The target is an anti-sigma factor antagonist from Actinomycetes: MHEASVDTNDDGALRVTLRGEIDFTNSTEIHKIITDAVSERRPAAVRVDLAGVTFMDSTGIGVLVDAMRVALAAQADFRVENPTRRMLDQLRTTGLLTAFGLE

The starting design is a helical minibinder of 86 residues: EDALEELFENVEEKVEELDQDDETVEKLISHFERQLDSLKDLIRELYRNAGGNPEKKREIDPLYKFYKAFRKQYRRIIRSIERRRR

Computed backbone of the complex, before any changes:
Amino acid sequence: MHEASVDTNDDGALRVTLRGEIDFTNSTEIHKIITDAVSERRPAAVRVDLAGVTFMDSTGIGVLVDAMRVALAAQADFRVENPTRRMLDQLRTTGLLTAFGLE
Amino acid sequence: EDALEELFENVEEKVEELDQDDETVEKLISHFERQLDSLKDLIRELYRNAGGNPEKKREIDPLYKFYKAFRKQYRRIIRSIERRRR
Repeated sequence: MHEASVDTNDDGALRVTLRGEIDFTNSTEIHKIITDAVSERRPAAVRVDLAGVTFMDSTGIGVLVDAMRVALAAQADFRVENPTRRMLDQLRTTGLLTAFGLE
Repeated sequence: EDALEELFENVEEKVEELDQDDETVEKLISHFERQLDSLKDLIRELYRNAGGNPEKKREIDPLYKFYKAFRKQYRRIIRSIERRRR
């Protein structure tokens, strides 16, 4: 789907690239993409790249929490990377920066 | 802060605009319940991993606050759906 793609980096980390608006209309499918990729590839780390993300609602933040839970269950390291300044400010107000590895 | 409330109000507004046939409602409820359960399970695991360390437990507080806000949003959405379907 346009809003999400996965690949494996040179170091064996799963890179989840999100794009555009992440909200309740696409969050279930994004969760499935991430879950399937972790199950299939069994990566040592999951990194969610937000460079292309322009908007998230609460269910979009829920996608990040879902990914963190999936990574924890698979004994993989987890972090969020490359938020725009606006997205970083939004994530800061949620209080979740430490959980996402952004501070 | 107001940004957290805005985040949840945005979802509530979009849900009010949906066509609320039975299939759409069931999918929406299942979606929110799955995310709510996922949040709860993560918080339980993080508390377990903290091992009684009070500083690590405090680091979980923001996630627990987010969970409570998400749960409140879910309850508002359910009430809205029930009101519109009567």

The site centres on the target's Asp57, Ser58 and Thr59, where a loop runs into a helix that continues through Ile61, Val65, Asp66 and Arg69. Flanking it are the target's Phe24, Ser27 and His31 on one side and Thr93 to Leu96 on the other. The binder lays its third helix across the central helix and the Phe24 flank. Its fourth helix reaches from the Leu96 flank to Ser58, and its first two also meet the target around Asp57.

All structures and binding effects described here are computed, and none has been measured. Each mutation is made in the binder and judged against the working design, meaning the best one so far.

## Design 1: Asp41Glu

Asp41Glu leaves predicted binding essentially unchanged. Asp41, on the binder's third helix, only grazes the target's Arg69, and glutamate does the same. The extra methylene keeps the negative charge without finding a new partner, and the starting sequence remains the working design.

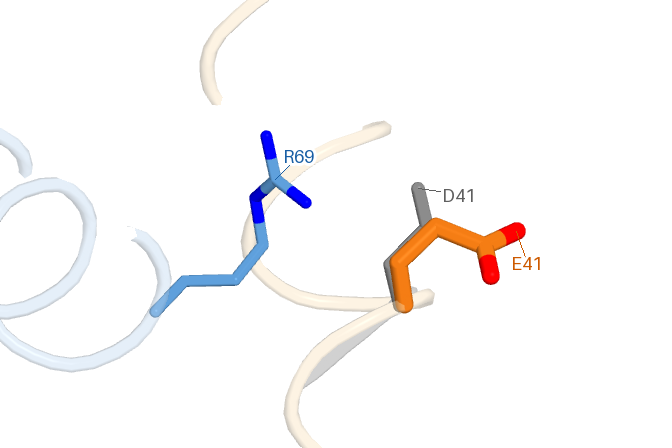
Asp41Glu beside the target's Arg69, with the old side chain in gray, the new one in orange and the target residue in blue. These views use one predicted model apiece and draw its polar contacts as dashes; the discussion ignores those that don't recur across predictions.

## Design 2: Asn10Ser

With Asn10Ser, the prediction is about level. Asn10 sits in the loop after the binder's first helix and has no stable contact with the target. Serine, also small and polar, just brushes the target's Phe55 and Asp57. Elsewhere the binder's Phe66 picks up the target's Thr94, to no evident benefit. Asn10 stays.

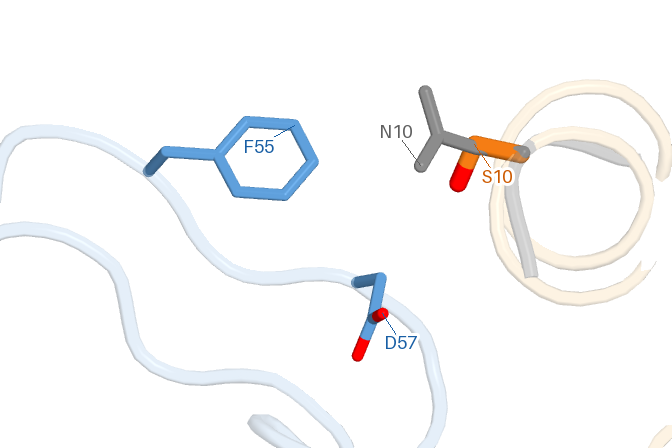
Asn10Ser, shown with the target's Phe55 and Asp57.

## Design 3: Gln35Arg

Gln35Arg makes a poorer predicted binder. From the third helix, Gln35 lies against the target's Thr59 and Gly62 and hydrogen bonds to the Thr59 backbone. Arginine keeps the Gly62 contact but trades Thr59 for a salt bridge with the target's Asp66.

A glycine lets a neighbouring side chain come close to the helix backbone, and glutamine probably fits that shallow spot better than a longer, charged residue. The mutation is dropped.

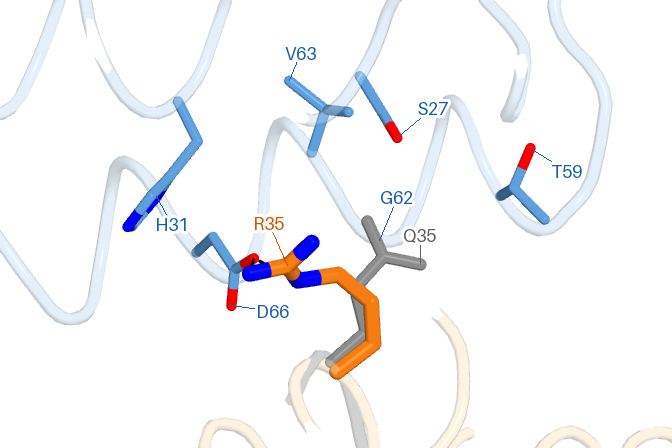
Gln35Arg among target residues including Thr59, Gly62 and Asp66.

## Design 4: Leu7Ile

Leu7Ile, in the first helix, comes out ahead in the prediction. Both side chains rest on the target's Asp57 and Ser58, but with isoleucine the backbone at this position also hydrogen bonds to the backbone of Ser58.

Isoleucine branches closer to the main chain, which may seat the helix a little differently. Distant contacts shift too: the binder's Val15 reaches the target's Phe24, while its Glu45 leaves the target's Leu72. Ile7 joins the working design.

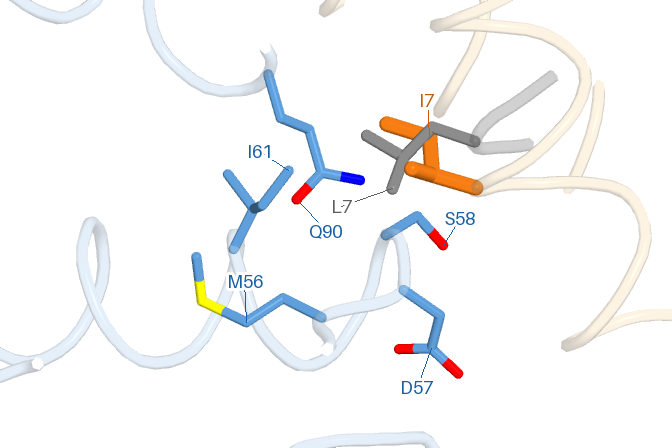
Leu7Ile with the target's Met56, Asp57, Ser58, Ile61 and Gln90.

## Design 5: Leu39Ile

Predicted binding is about the same after Leu39Ile. Either residue reaches from the third helix to the target's Val65, so this hydrophobic contact seems to accept both shapes. A few contacts come and go elsewhere with no clear net effect, and the working design keeps Leu39.

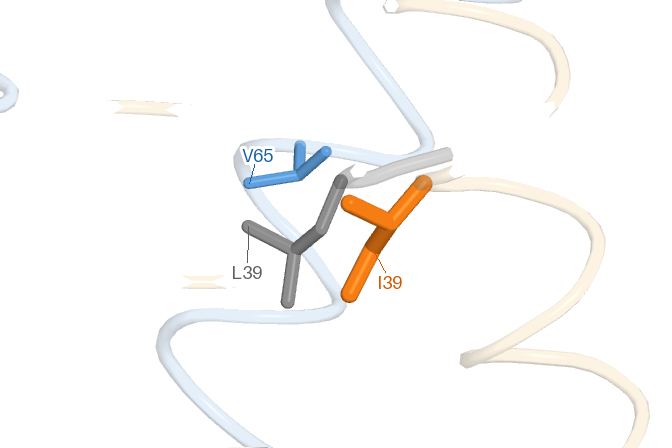
Leu39Ile next to the target's Val65.

## Design 6: Arg34Asn

Arg34Asn is expected to hurt binding. Arg34, on the third helix, lies against the target's His31, hydrogen bonds to it and forms a salt bridge with the target's Asp66. Asparagine holds on to neither residue. Spanning these two target helices probably takes arginine's length and positive charge, and Arg34 is retained.

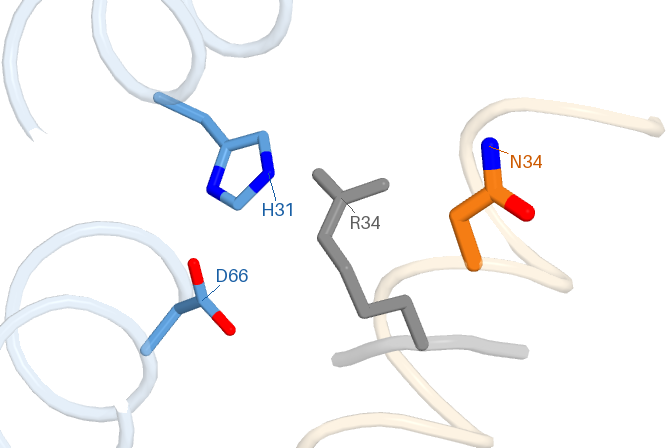
Arg34Asn, with His31 and Asp66 of the target.

## Design 7: Phe70Gln

Phe70Gln reduces predicted binding. The ring of Phe70, on the fourth helix, sits against the target's Ser58, and glutamine replaces that packing with a hydrogen bond to the Ser58 backbone. A polar group must give up water to make such a bond, so the gain may be too small to repay the loss of a broad aromatic surface. Phe70 stays.

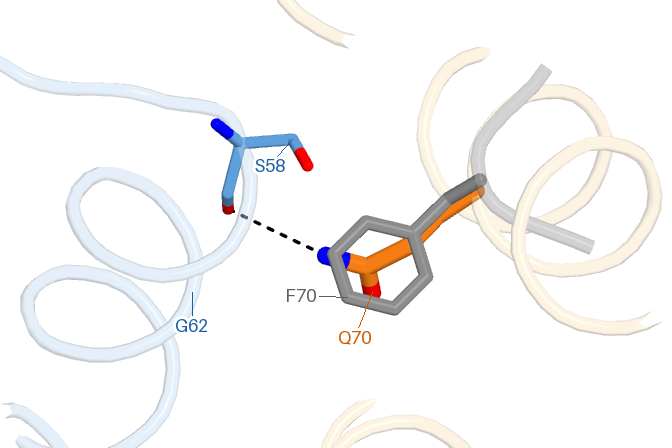
Phe70Gln near the target's Ser58 and Gly62.

## Design 8: Asn10Val

Asn10Val comes out behind in the prediction. In the working design, this loop asparagine only skims the target's Phe55, whereas valine settles against the target's Asp57. The salt bridge from the binder's Asp41 to the target's Arg69 also disappears.

Since serine is tolerated here, the trouble may be a nonpolar group crowding a charged aspartate, or a branched residue straining the loop. Valine is not adopted.

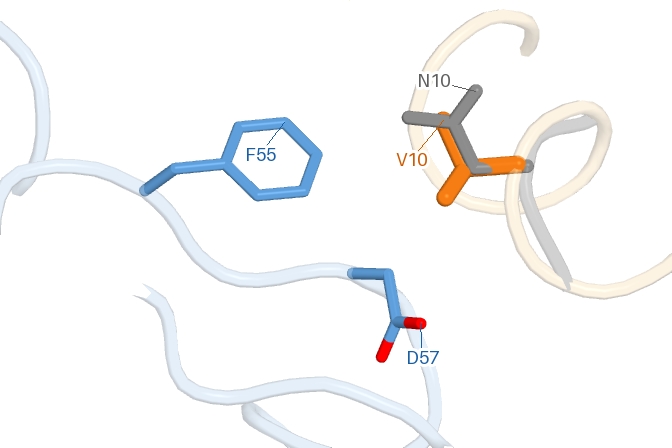
Asn10Val alongside the target's Phe55 and Asp57.

## Design 9: His31Leu

His31Leu, on the binder's third helix, improves predicted binding. The histidine touches and hydrogen bonds to the target's Ser27 and Thr28. Leucine gives up those bonds and nestles against the target's Phe24, Ser27 and Thr59.

Covering the Phe24 ring with a hydrophobic side chain is plausibly worth more than hydrogen bonds that water could also supply. Leu31 is carried forward along with Ile7.

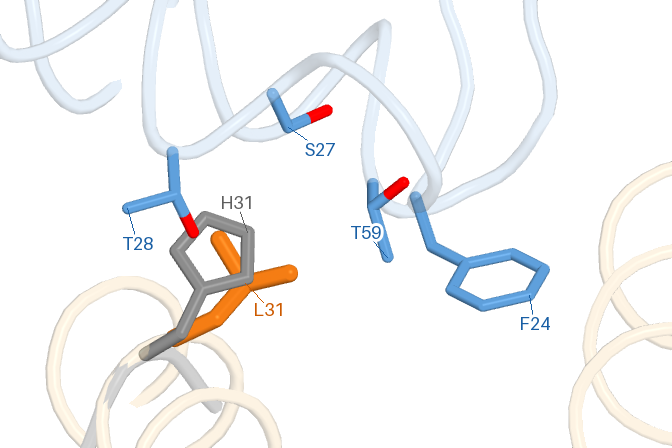
His31Leu with the target's Phe24, Ser27, Thr28 and Thr59.

## Design 10: Leu63Ile

Leu63Ile is inferior by the score. On the fourth helix, Leu63 contacts the target's Gly95 and Leu96 and makes a main-chain hydrogen bond with the backbone of the target's Thr94. Isoleucine keeps Leu96 and reaches the target's Ala99, but loses both Gly95 and the hydrogen bond.

Branching near the main chain may obstruct the close approach of the two backbones here. The working design keeps leucine.

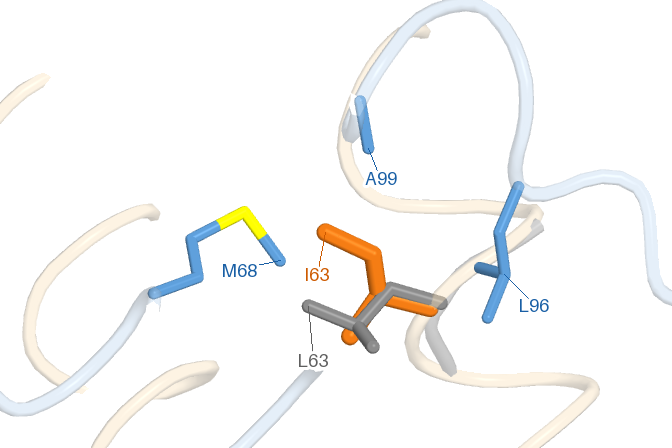
Leu63Ile with the target's Met68, Leu96 and Ala99, the old binder overlaid on the new pose.

## Design 11: Leu31Ile

Leu31Ile gives a far poorer predicted binder. Where leucine meets the target's Phe24, Ser27 and Thr59, isoleucine meets only Phe24. Farther off, the backbone hydrogen bond between the binder's Ile7 and the target's Ser58 is lost.

The two residues are isomers of similar hydrophobicity, which points to shape: leucine forks farther out and seems better able to span the gap between Phe24 and Thr59. Leu31 remains.

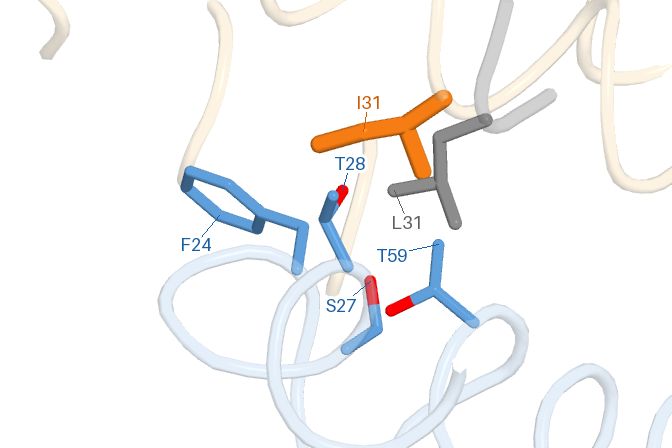
Leu31Ile amid the target's Phe24, Ser27, Thr28 and Thr59.

## Design 12: Pro62Arg

Pro62Arg is expected to help binding. The proline, in the fourth helix, makes only glancing contact with the target's Thr93, Thr94 and Gly95. Arginine lies along Thr93 and hydrogen bonds to the backbone of the target's Arg92. Nearby, the binder's Glu59 gains hydrogen bonds to the target's Thr98.

Backbone carbonyls near the end of a helix are good partners for arginine, and removing proline may also relax the binder's own helix. This design cannot separate the two effects. Arg62 enters the working design.

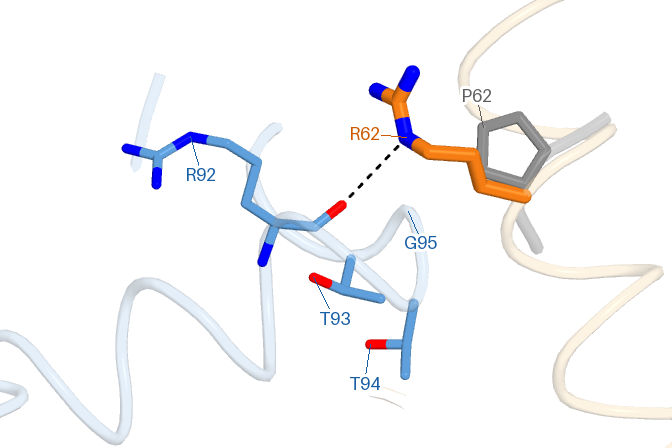
Pro62Arg beside the target's Arg92, Thr93, Thr94 and Gly95.

## Design 13: Phe70Tyr

Phe70Tyr roughly ties with the working design in the prediction. Phenylalanine now touches the target's Ser58 and Thr59, while tyrosine touches only Ser58. Taken with the glutamine result, this suggests that the aromatic ring is what counts and that a hydroxyl adds little. Phe70 is kept.

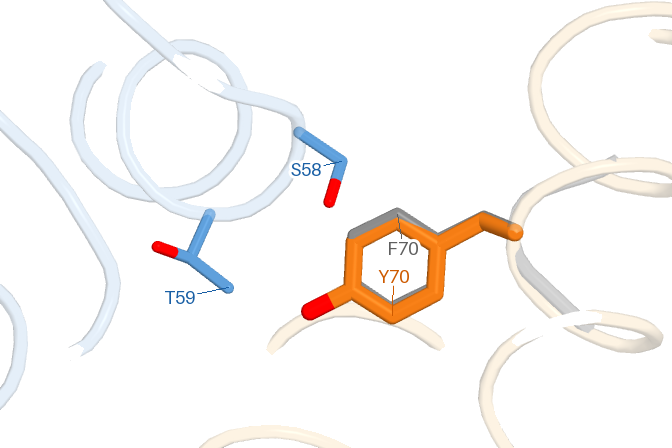
Phe70Tyr with the target's Ser58 and Thr59.

## Design 14: Glu55Lys

The charge reversal Glu55Lys has no clear effect on predicted binding. Glu55, on the fourth helix, has no lasting contact with the target, whereas lysine forms a salt bridge with the target's Glu103. That partner is the last residue of its chain, where mobility and exposure to water probably make an ion pair worth little. The mutation is set aside.

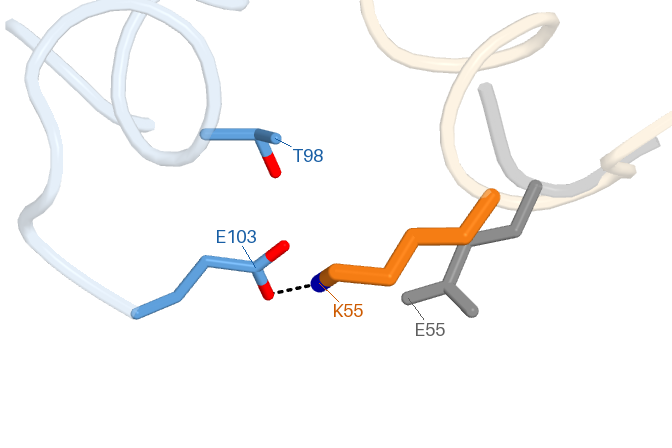
Glu55Lys, shown with the target's Thr98 and Glu103.

## Design 15: Lys27Glu

After Lys27Glu, predicted binding is effectively unchanged. Lys27, on the third helix, does not engage the target, and glutamate barely reaches the target's Thr28. The position appears too peripheral for its charge to matter, and lysine stays.

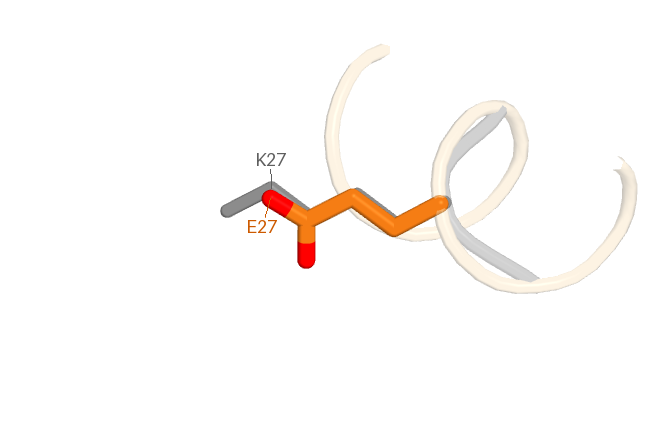
Lys27Glu, with no target residue near enough to be drawn.

## Design 16: Phe66Ile

Phe66Ile sharply reduces predicted binding. From the fourth helix, the binder's Phe66 spans the target's Ser58, Ile61 and Thr94, while isoleucine reaches only Thr94. The salt bridge between the binder's Glu6 and the target's Arg86 also goes, and new contacts elsewhere do not compensate.

The large ring likely fills a space between two target helices that a shorter side chain leaves open. Phe66 is retained.

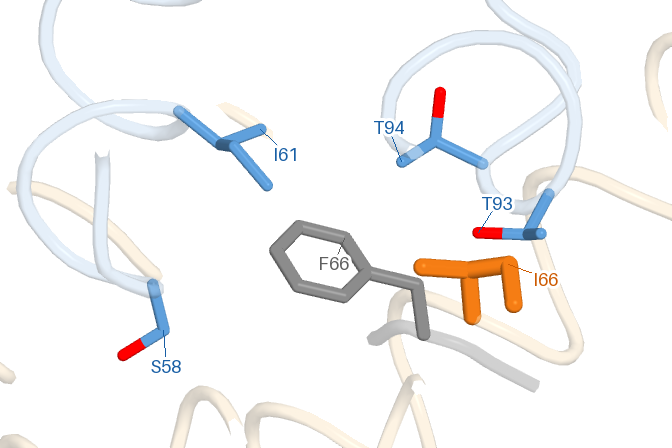
Phe66Ile among the target's Ser58, Ile61, Thr93 and Thr94.

## Design 17: Asp41Glu

Made in the current working design, Asp41Glu comes out about even in the prediction. Asp41 by now forms a salt bridge with the target's Arg69, and glutamate has no persistent target contact at all. Losing the bridge at no apparent cost suggests that it contributes little. Asp41 stays.

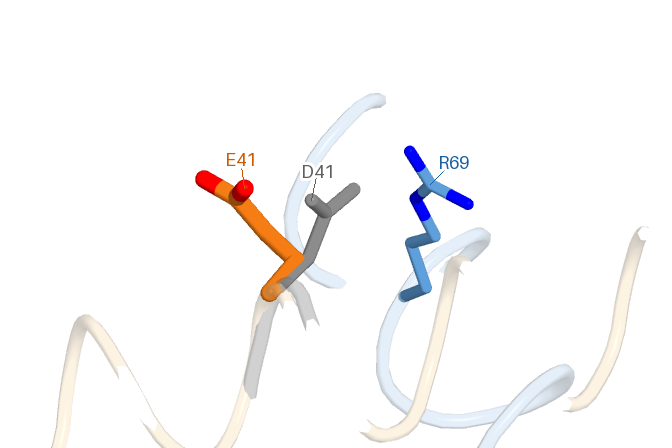
Asp41Glu and the target's Arg69.

## The final design

The best design overall is design 12, which combines Leu7Ile, His31Leu and Pro62Arg: EDALEEIFENVEEKVEELDQDDETVEKLISLFERQLDSLKDLIRELYRNAGGNPEKKREIDRLYKFYKAFRKQYRRIIRSIERRRR

It is a far better predicted binder than the starting design, and its interface is modelled with confidence.

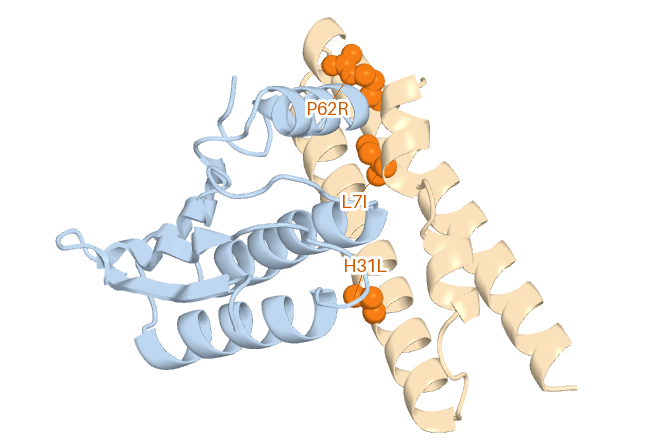
The final complex, with the target in pale blue, the binder in pale orange and the side chains of Ile7, Leu31 and Arg62 as orange spheres.

## What this target wants

The predictions favor well-fitted hydrophobic side chains together with hydrogen bonds to the target's backbone. Around the target's Ser58 and Ile61, that means isoleucine at binder position 7, phenylalanine at 66 and an aromatic ring at 70. Between the target's Phe24 and Thr59, it means leucine at binder position 31. Along the target's Arg92 to Leu96, the binder does best with Arg62 and Leu63. On the binder's third helix, the predictions also favor Gln35, which reaches the target's Thr59 backbone, and Arg34, which links the target's His31 and Asp66.

The changes to avoid in the binder, by these predictions, are above all isoleucine at 31 or 66, followed by isoleucine at 63, glutamine at 70, asparagine at 34, arginine at 35 and valine at 10. The swaps tried at 27, 39, 41 and 55 matter little, even when they make or break a salt bridge at the rim. Shape has to be judged site by site: the same change from leucine to isoleucine is expected to help at 7, make no difference at 39, and hurt at 31 and 63.